Student: The target is lipoprotein LppJ from Mycobacteriaceae, with this sequence: MSSKSNGVSDPLTPEQSKAQVVDAAREIVQTLKLDASAVVFRRSSCNDQHEAPFRGVVRIKYPLAPSFEASGSEVEQMVQQLKSNGWGEDTDFKTHASSLAKNKVVAVFNPQAKGTVNRSIELYGECRDVTTTKDTAGTTEQIDLN

The starting design is a 78-residue minibinder: MSEKDRKVLRVFREFEAFLEKVNQPRAAYFKKLSKAFLRGEITAAEMYNVIKDAAFDYGDEGEDILAQLNEEEYAAGV

Co-folded model of the target and the binder:
């Protein structure tokens, strides 16, 4: 029997790791009444060696705003609405984009980018899945939030 | 063709080759875009954004290919 804690004192199962970010995604979509065109889940190693621990990651895809300026205003409004629902600023997550956290899940609002057909909010779970491996992480998965 | 253009095209083609193994229809789409890029129909920044958007879907392997490009180098193409 092999146990790989990797410094994680309270591991999540792969199923719990997935639920952590999928539940957060459901909350965000419902709170913002977001017109999500797709919700995609994957597992990601928390290190550059592609080893445990892993975390769940969700990308919520939603339509472009009419302009970059409108997108900025919309994101600001969405951020304030999430703050009213228990999301706070996360100063430890390194990103060029706006980010919020709740229950140890980080939500990142990717800015509208030229050459893309949608915007996204990415959700990053905790690095507490010590049983997923590079070989068992699988592929990306479409999520039905209903 | 600038060095910035050559670099993004090289990485884009690496992603295309990866896609040939895992998603042939998407690889065909990448091939179409690389031709459009060579004709000047899309910019280096747009090529970067296409790679970035796709990389998420293929986990760490996709992100490793994207990481060969410096995001700040292509951000000014908006």
């Amino acid at each position: 029997m092999s146990s790989k804690s990797n410094g994680v004192s309270d591991p999540l199962t792969p199923e719990q790791s997935k639920a952590q970010v999928v539940d957060a995604a459901r909350e965000i979509v419902q709170t913002l009444k977001l017109d999500a065109s797709a919700v995609v889940f994957r597992r990601s190693s928390c290190n550059d060696q592609h080893e445990a621990p892993f975390r769940g990651v969700v990308r919520i895809k939603y339509p472009l705003a009419p302009s970059f300026e409108a997108s900025g205003s919309e994101v600001e409004q969405m951020v304030q609405q999430l703050k009213s629902n228990g999301w706070g600023e996360d100063t430890d997550f390194k990103t060029h984009a706006s980010s919020l956290a709740k229950n140890k899940v980080v939500a990142v609002f990717n800015p509208q980018a030229k050459g893309t057909v949608n915007r996204s909010i990415e959700l990053y779970g905790e690095c507490r899945d010590v049983t997923t491996t590079k070989d068992t992480a699988g592929t990306t998965e479409q999520i039905d939030l209903n | 063709m600038s060095e910035k253009d050559r670099k993004v095209l090289r990485v884009f083609r690496e992603f295309e080759a990866f896609l040939e193994k895992v998603n042939q229809p998407r690889a065909a789409y990448f091939k179409k875009l690389s031709k459009a890029f060579l004709r000047g129909e899309i910019t280096a920044a747009e090529m970067y954004n296409v790679i970035k958007d796709a990389a998420f879907d293929y986990g760490d392997e996709g992100e490793d290919i994207l990481a060969q490009l410096n995001e700040e180098e292509y951000a000014a193409g908006v």

Where does it sit on the target?

Tutor: The site spans strands carrying the target's V40, R42, V57 and R59, along with loops that include H50, H96 and the stretch from N110 to T116. All structures and binding outcomes here are computational estimates, and none has been measured. Each design is compared with the reference, meaning the best so far.

Student: What does N to L at position 49, in helix 3, do to the starting design?

Tutor: Predicted binding is about the same, so the reference stays. The asparagine only grazes the target's A113 and T116. Leucine rests against P111 and A113, with no clear benefit in this design.

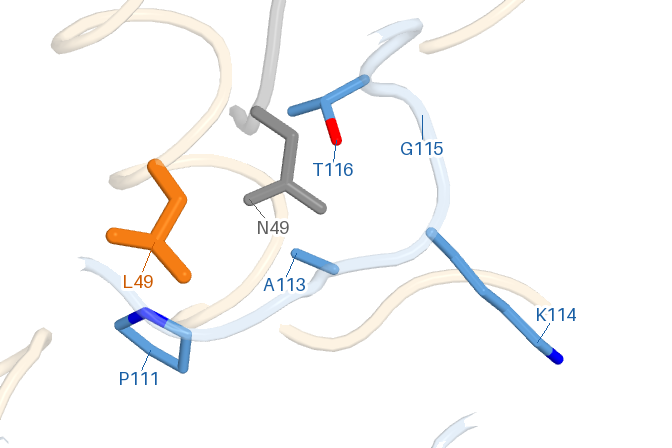
N to L at position 49 is shown with the old side chain gray, the new one orange and target residues, including P111, A113 and T116, blue. Here and below, any dashes link polar atoms that lie close in one sampled model; a bond that most other predictions lack is treated as absent in the text.

Student: And F to Y at position 56, in the same helix?

Tutor: That design is predicted to bind more weakly. Phenylalanine lies against the target's V40, R42, V57, V58 and R59, with a backbone hydrogen bond to R42. The tyrosine variant cannot be placed confidently; perhaps its hydroxyl is costly to bury there.

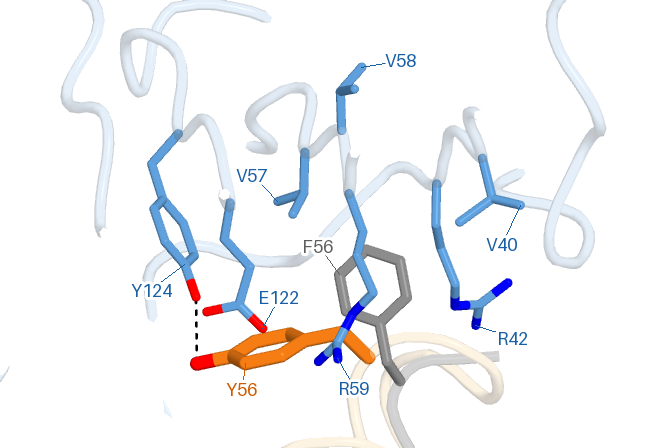
F to Y at position 56 is shown among target V40, R42, V57 and R59.

Student: What about D to T at position 57, in helix 3, with G to Q at position 59, in the following loop?

Tutor: The predicted effect is strongly negative. The aspartate only brushes the target's K61 and T140, and the glycine its R42. Such light contacts don't explain the loss, and the variant has no reliable pose to inspect.

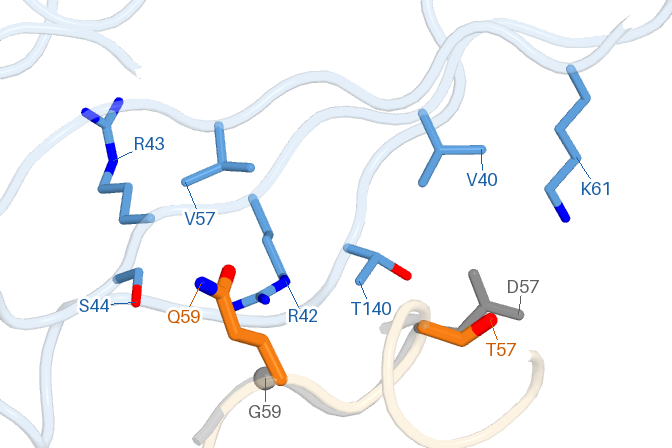
D to T at position 57 and G to Q at position 59 are overlaid on the earlier pose, near target R42, K61 and T140.

Student: How about E to D at position 46, in helix 3, with A to L at position 75, in helix 5?

Tutor: This design is predicted to bind more tightly and becomes the reference, carrying both mutations forward. The shorter aspartate keeps glutamate's contact with the target's K114 and adds a hydrogen bond to its backbone. Leucine reaches the target's H96, whereas alanine has no steady contact. Either or both could account for the gain.

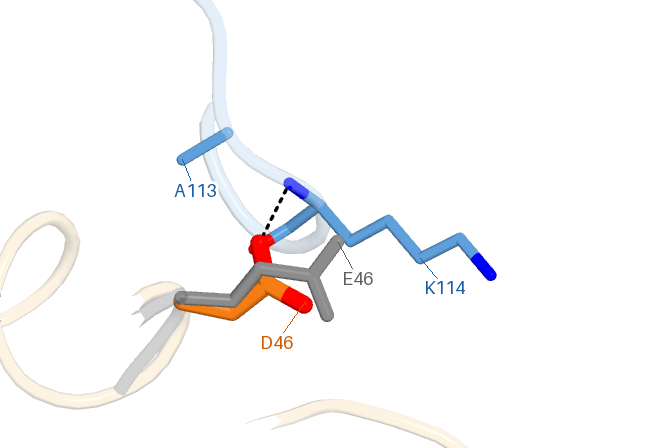
E to D at position 46 is shown beside target A113 and K114, with the old binder laid onto the new pose.

Student: What follows from I to E at position 42 and G to W at position 59, both in loops?

Tutor: Binding is predicted to be far weaker, with no dependable pose. The binder's I42 normally leans on the target's K114, and glutamate may suit that lysine's hydrocarbon stem poorly. Tryptophan might also crowd the target's R42, which glycine just skims.

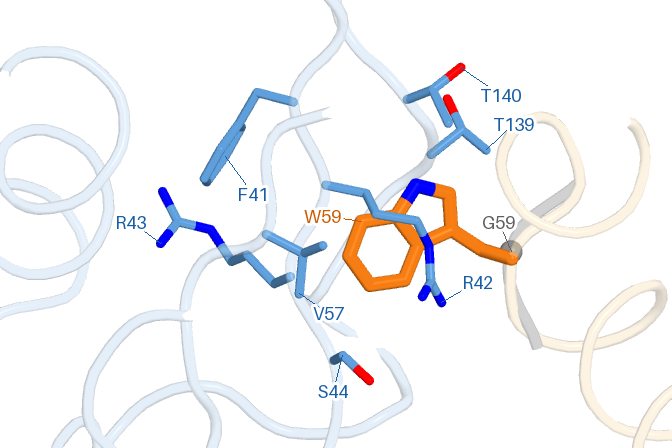
G to W at position 59 is overlaid on the earlier pose, near target R42, R43 and S44.

Student: And D to T at position 64, in helix 4?

Tutor: The predicted effect is negative. Aspartate hydrogen-bonds to the target's H50, while threonine makes no lasting contact, so the lost bond is a likely cause.

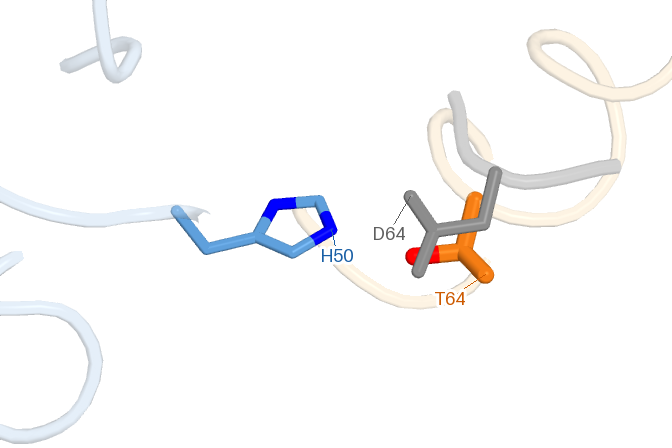
D to T at position 64 is shown with target H50.

Student: What does L to F at position 33, in helix 2, do?

Tutor: It is predicted to weaken binding. Both side chains contact the target's G115, but the binder's D46 loses its hydrogen bond to the target's K114 backbone. The larger ring may disturb the fit along that loop.

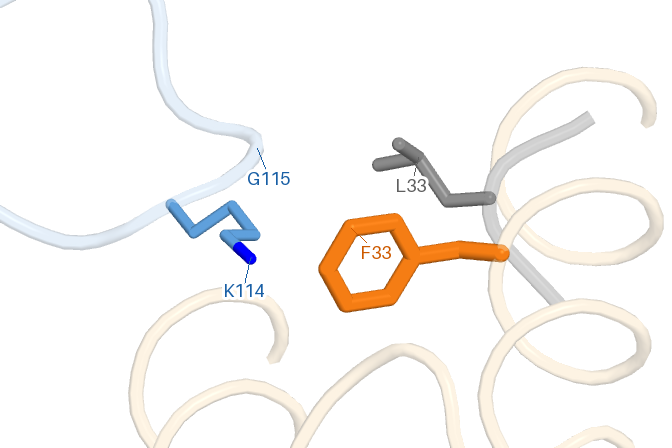
L to F at position 33 is shown beside target K114 and G115.

Student: What about D to S at position 64?

Tutor: This design is predicted to bind more weakly. Like threonine, serine loses the bond to the target's H50 and finds no steady partner, suggesting that a short hydroxyl side chain cannot replace the carboxylate.

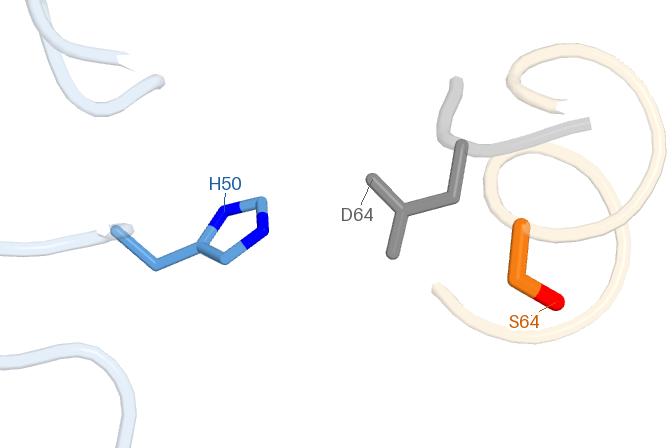
D to S at position 64 is shown with target H50.

Student: And Y to F at position 29, in helix 2, with F to Y at position 56?

Tutor: Much weaker binding is predicted, and the pose is uncertain. The first mutation removes the hydroxyl from a tyrosine that hydrogen-bonds to the target's G115 backbone. The second alters the ring lying across the target's strands and is unfavorable alone, so position 29's share is unclear.

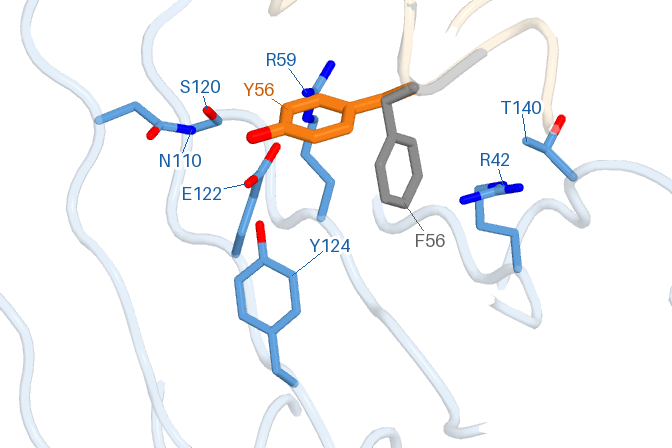
F to Y at position 56 is overlaid on the earlier pose, near target R42, R59, E122 and Y124.

Student: How about D to L at position 46 with D to Q at loop position 60?

Tutor: The predicted effect is large and negative, leaving no trustworthy pose. Leucine's side chain cannot hydrogen-bond to the target's K114 backbone, and neutral glutamine cannot keep D60's salt bridge to the target's R42. Either loss could matter.

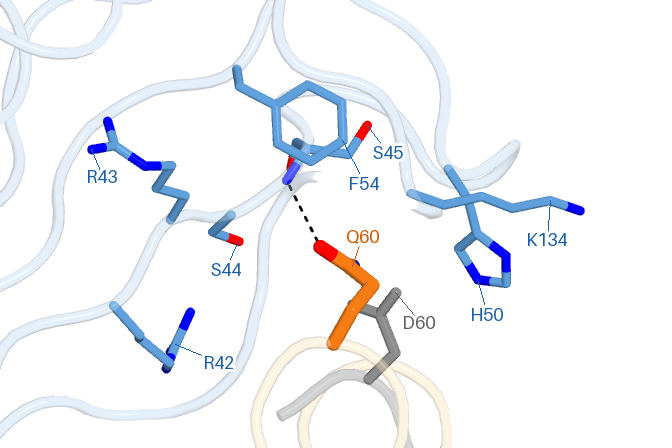
D to Q at position 60 is shown near target R42, S44 and H50.

Student: What happens with K to R at position 52, in helix 3?

Tutor: The design is predicted to bind more weakly. Arginine keeps lysine's hydrogen bonds to the target's R59 and N110 and adds a salt bridge to its E122. Elsewhere, however, the binder's D46 loses its bond to target K114, and L75 leaves target H96. Those losses may outweigh the local gain.

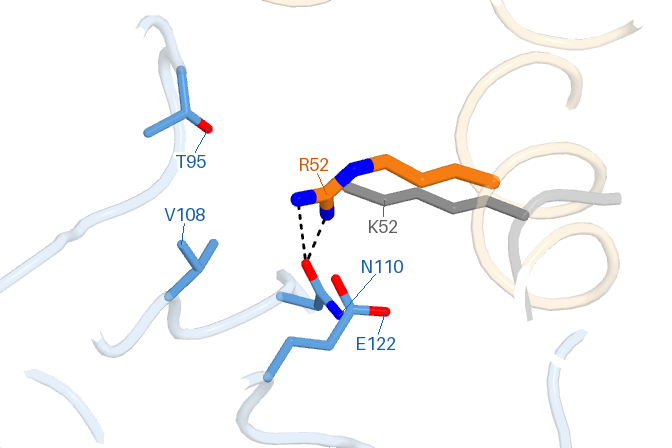
K to R at position 52 is shown with target N110 and E122.

Student: And D to E at position 46 with V to F at position 50, both in helix 3?

Tutor: Predicted binding is essentially unchanged, so neither is kept. Glutamate touches the target's K114 without the backbone bond, and phenylalanine meets its G115 as valine does. The pose shifts: the binder's F56 and D60 gain hydrogen bonds, while its L33, I42 and D53 lose packing along the target's K114 to T116. These changes may cancel out.

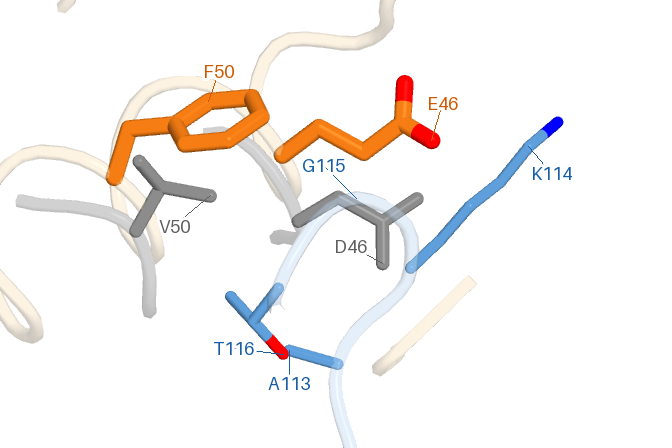
V to F at position 50 and D to E at position 46 are shown beside target K114 and G115.

Student: What about G to V at position 59?

Tutor: The predicted effect is positive, and this becomes the reference. Valine settles against the target's R42, which glycine hardly reaches. That packing seems to outweigh a lost salt bridge between the binder's D57 and the target's K61. Glutamine and tryptophan may be too long here, though their accompanying mutations cloud the comparison.

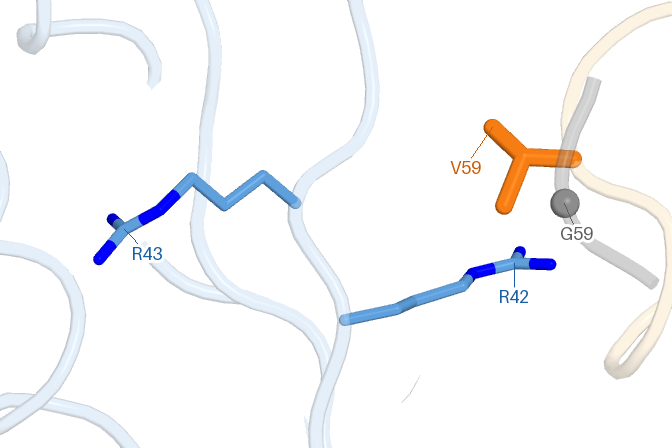
G to V at position 59 is shown with target R42 and R43.

Student: And E to T at position 63, in helix 4?

Tutor: That design is predicted to bind far more weakly. Glutamate lies along the target's R42 and forms a salt bridge with it, whereas short, neutral threonine scarcely reaches it. The binder's E71 also loses contact with the target's T95.

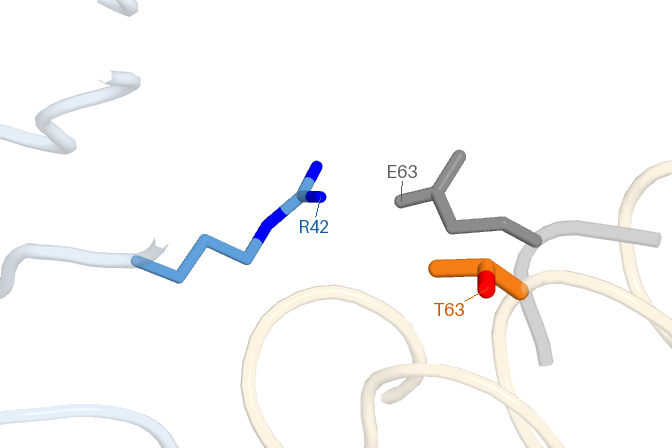
E to T at position 63 is shown with target R42.

Student: What does D to Y at position 46 do?

Tutor: Predicted binding falls sharply, and no pose is convincing. A bulky ring probably cannot reproduce aspartate's close fit and backbone hydrogen bond at the target's K114.

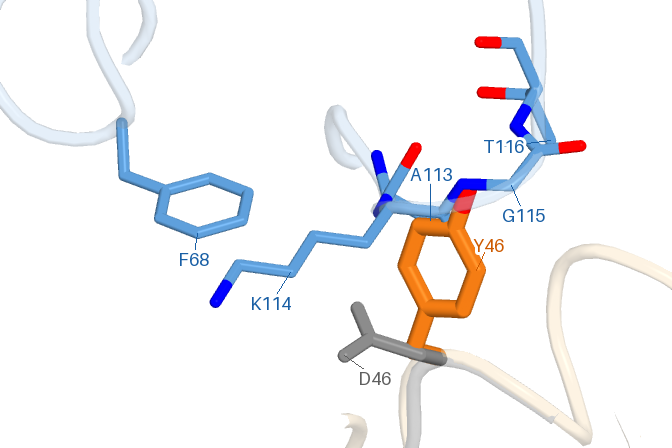
D to Y at position 46 is overlaid on the earlier pose, near target A113, K114 and G115.

Student: How about I to K at position 42 with E to Y at position 63?

Tutor: The predicted effect is strongly negative, and the binder's placement is unresolved. Lysine puts a positive charge where isoleucine meets the target's K114, and tyrosine removes the charge that pairs with the target's R42. Both are plausible causes.

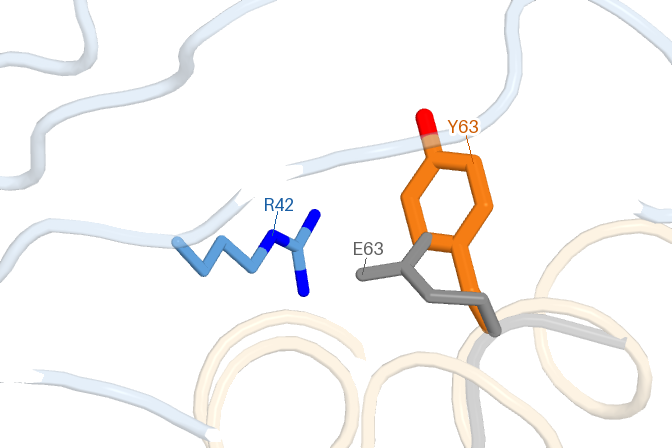
E to Y at position 63 is overlaid on the earlier pose, beside target R42.

Student: What about N to L at position 49 on the current reference?

Tutor: Here it is predicted to bind more tightly, and the mutation is carried forward. Both residues contact the target's P111 and A113, a nonpolar patch that may suit leucine. The binder's V78 gains contact with target F68 and P111, while its E71 leaves target T95. Since the same mutation is neutral in the starting design, its value appears to depend on the surrounding sequence.

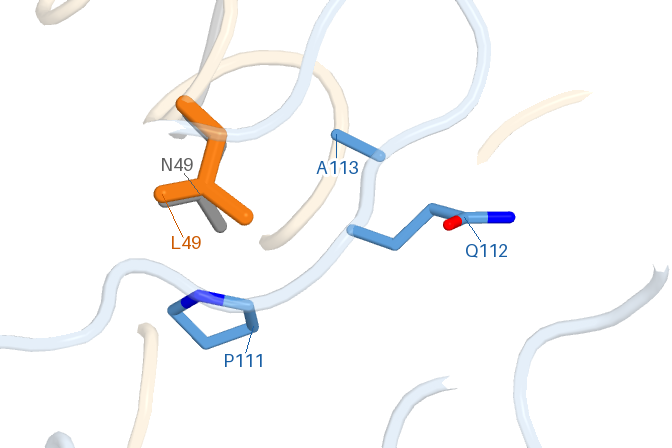
N to L at position 49 is shown with target P111, Q112 and A113.

Student: And D to E at position 53, in helix 3?

Tutor: The predicted effect is neutral, so aspartate stays. Glutamate keeps the backbone hydrogen bond to the target's R59 and the contact with T116, but trades the R59 salt bridge for a hydrogen bond to target N118. The binder's K52 also loses packing against target N110.

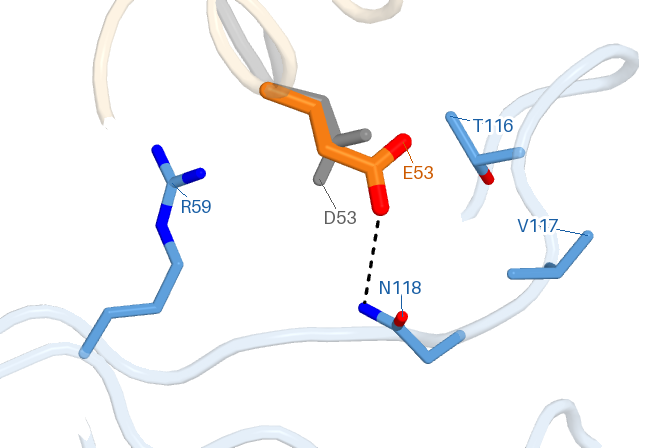
D to E at position 53 is shown with target R59, T116 and N118.

Student: What does E to W at position 63 do?

Tutor: Weaker binding is predicted. Tryptophan still lies against the target's R42 but cannot form the salt bridge, and the binder's F56 loses its backbone bond to that arginine. Packing alone seems insufficient.

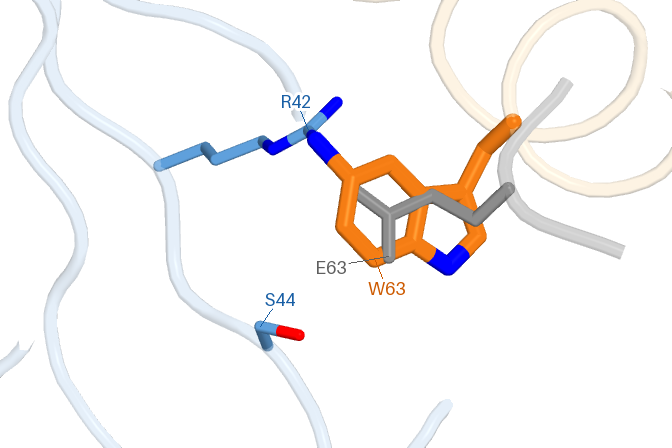
E to W at position 63 is shown with target R42 and S44.

Student: Which design ranks best overall?

Tutor: The one combining E to D at position 46, N to L at position 49, G to V at position 59 and A to L at position 75. It has a confidently modelled interface and is predicted to bind far more tightly than the start. Its sequence is: MSEKDRKVLRVFREFEAFLEKVNQPRAAYFKKLSKAFLRGEITAADMYLVIKDAAFDYVDEGEDILAQLNEEEYLAGV

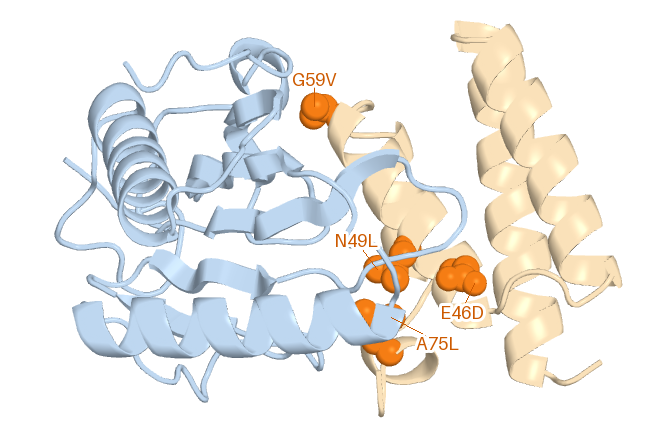
The whole final complex is shown with the target pale blue, the binder pale orange and side chains that differ from the start as orange spheres.

Student: What does this target want from a binder?

Tutor: Over the target's strands, the predictions favor phenylalanine at binder position 56, with valine at 59 and glutamate at 63 to engage target R42. They favor lysine at 52 and either acidic residue at 53 beside target R59, and aspartate at 64 for target H50.

Along the target's P111 to T116 loop, they favor a short acid at 46 and, in this context, leucine at 49, supported by the binder's Y29, L33 and I42. Leucine at 75 is less certain, since it is never changed alone and has no steady contact in the final model.

The predictions argue against tyrosine at 46 or 56, phenylalanine at 33, arginine at 52, and giving up the negative charge at 63 or 64.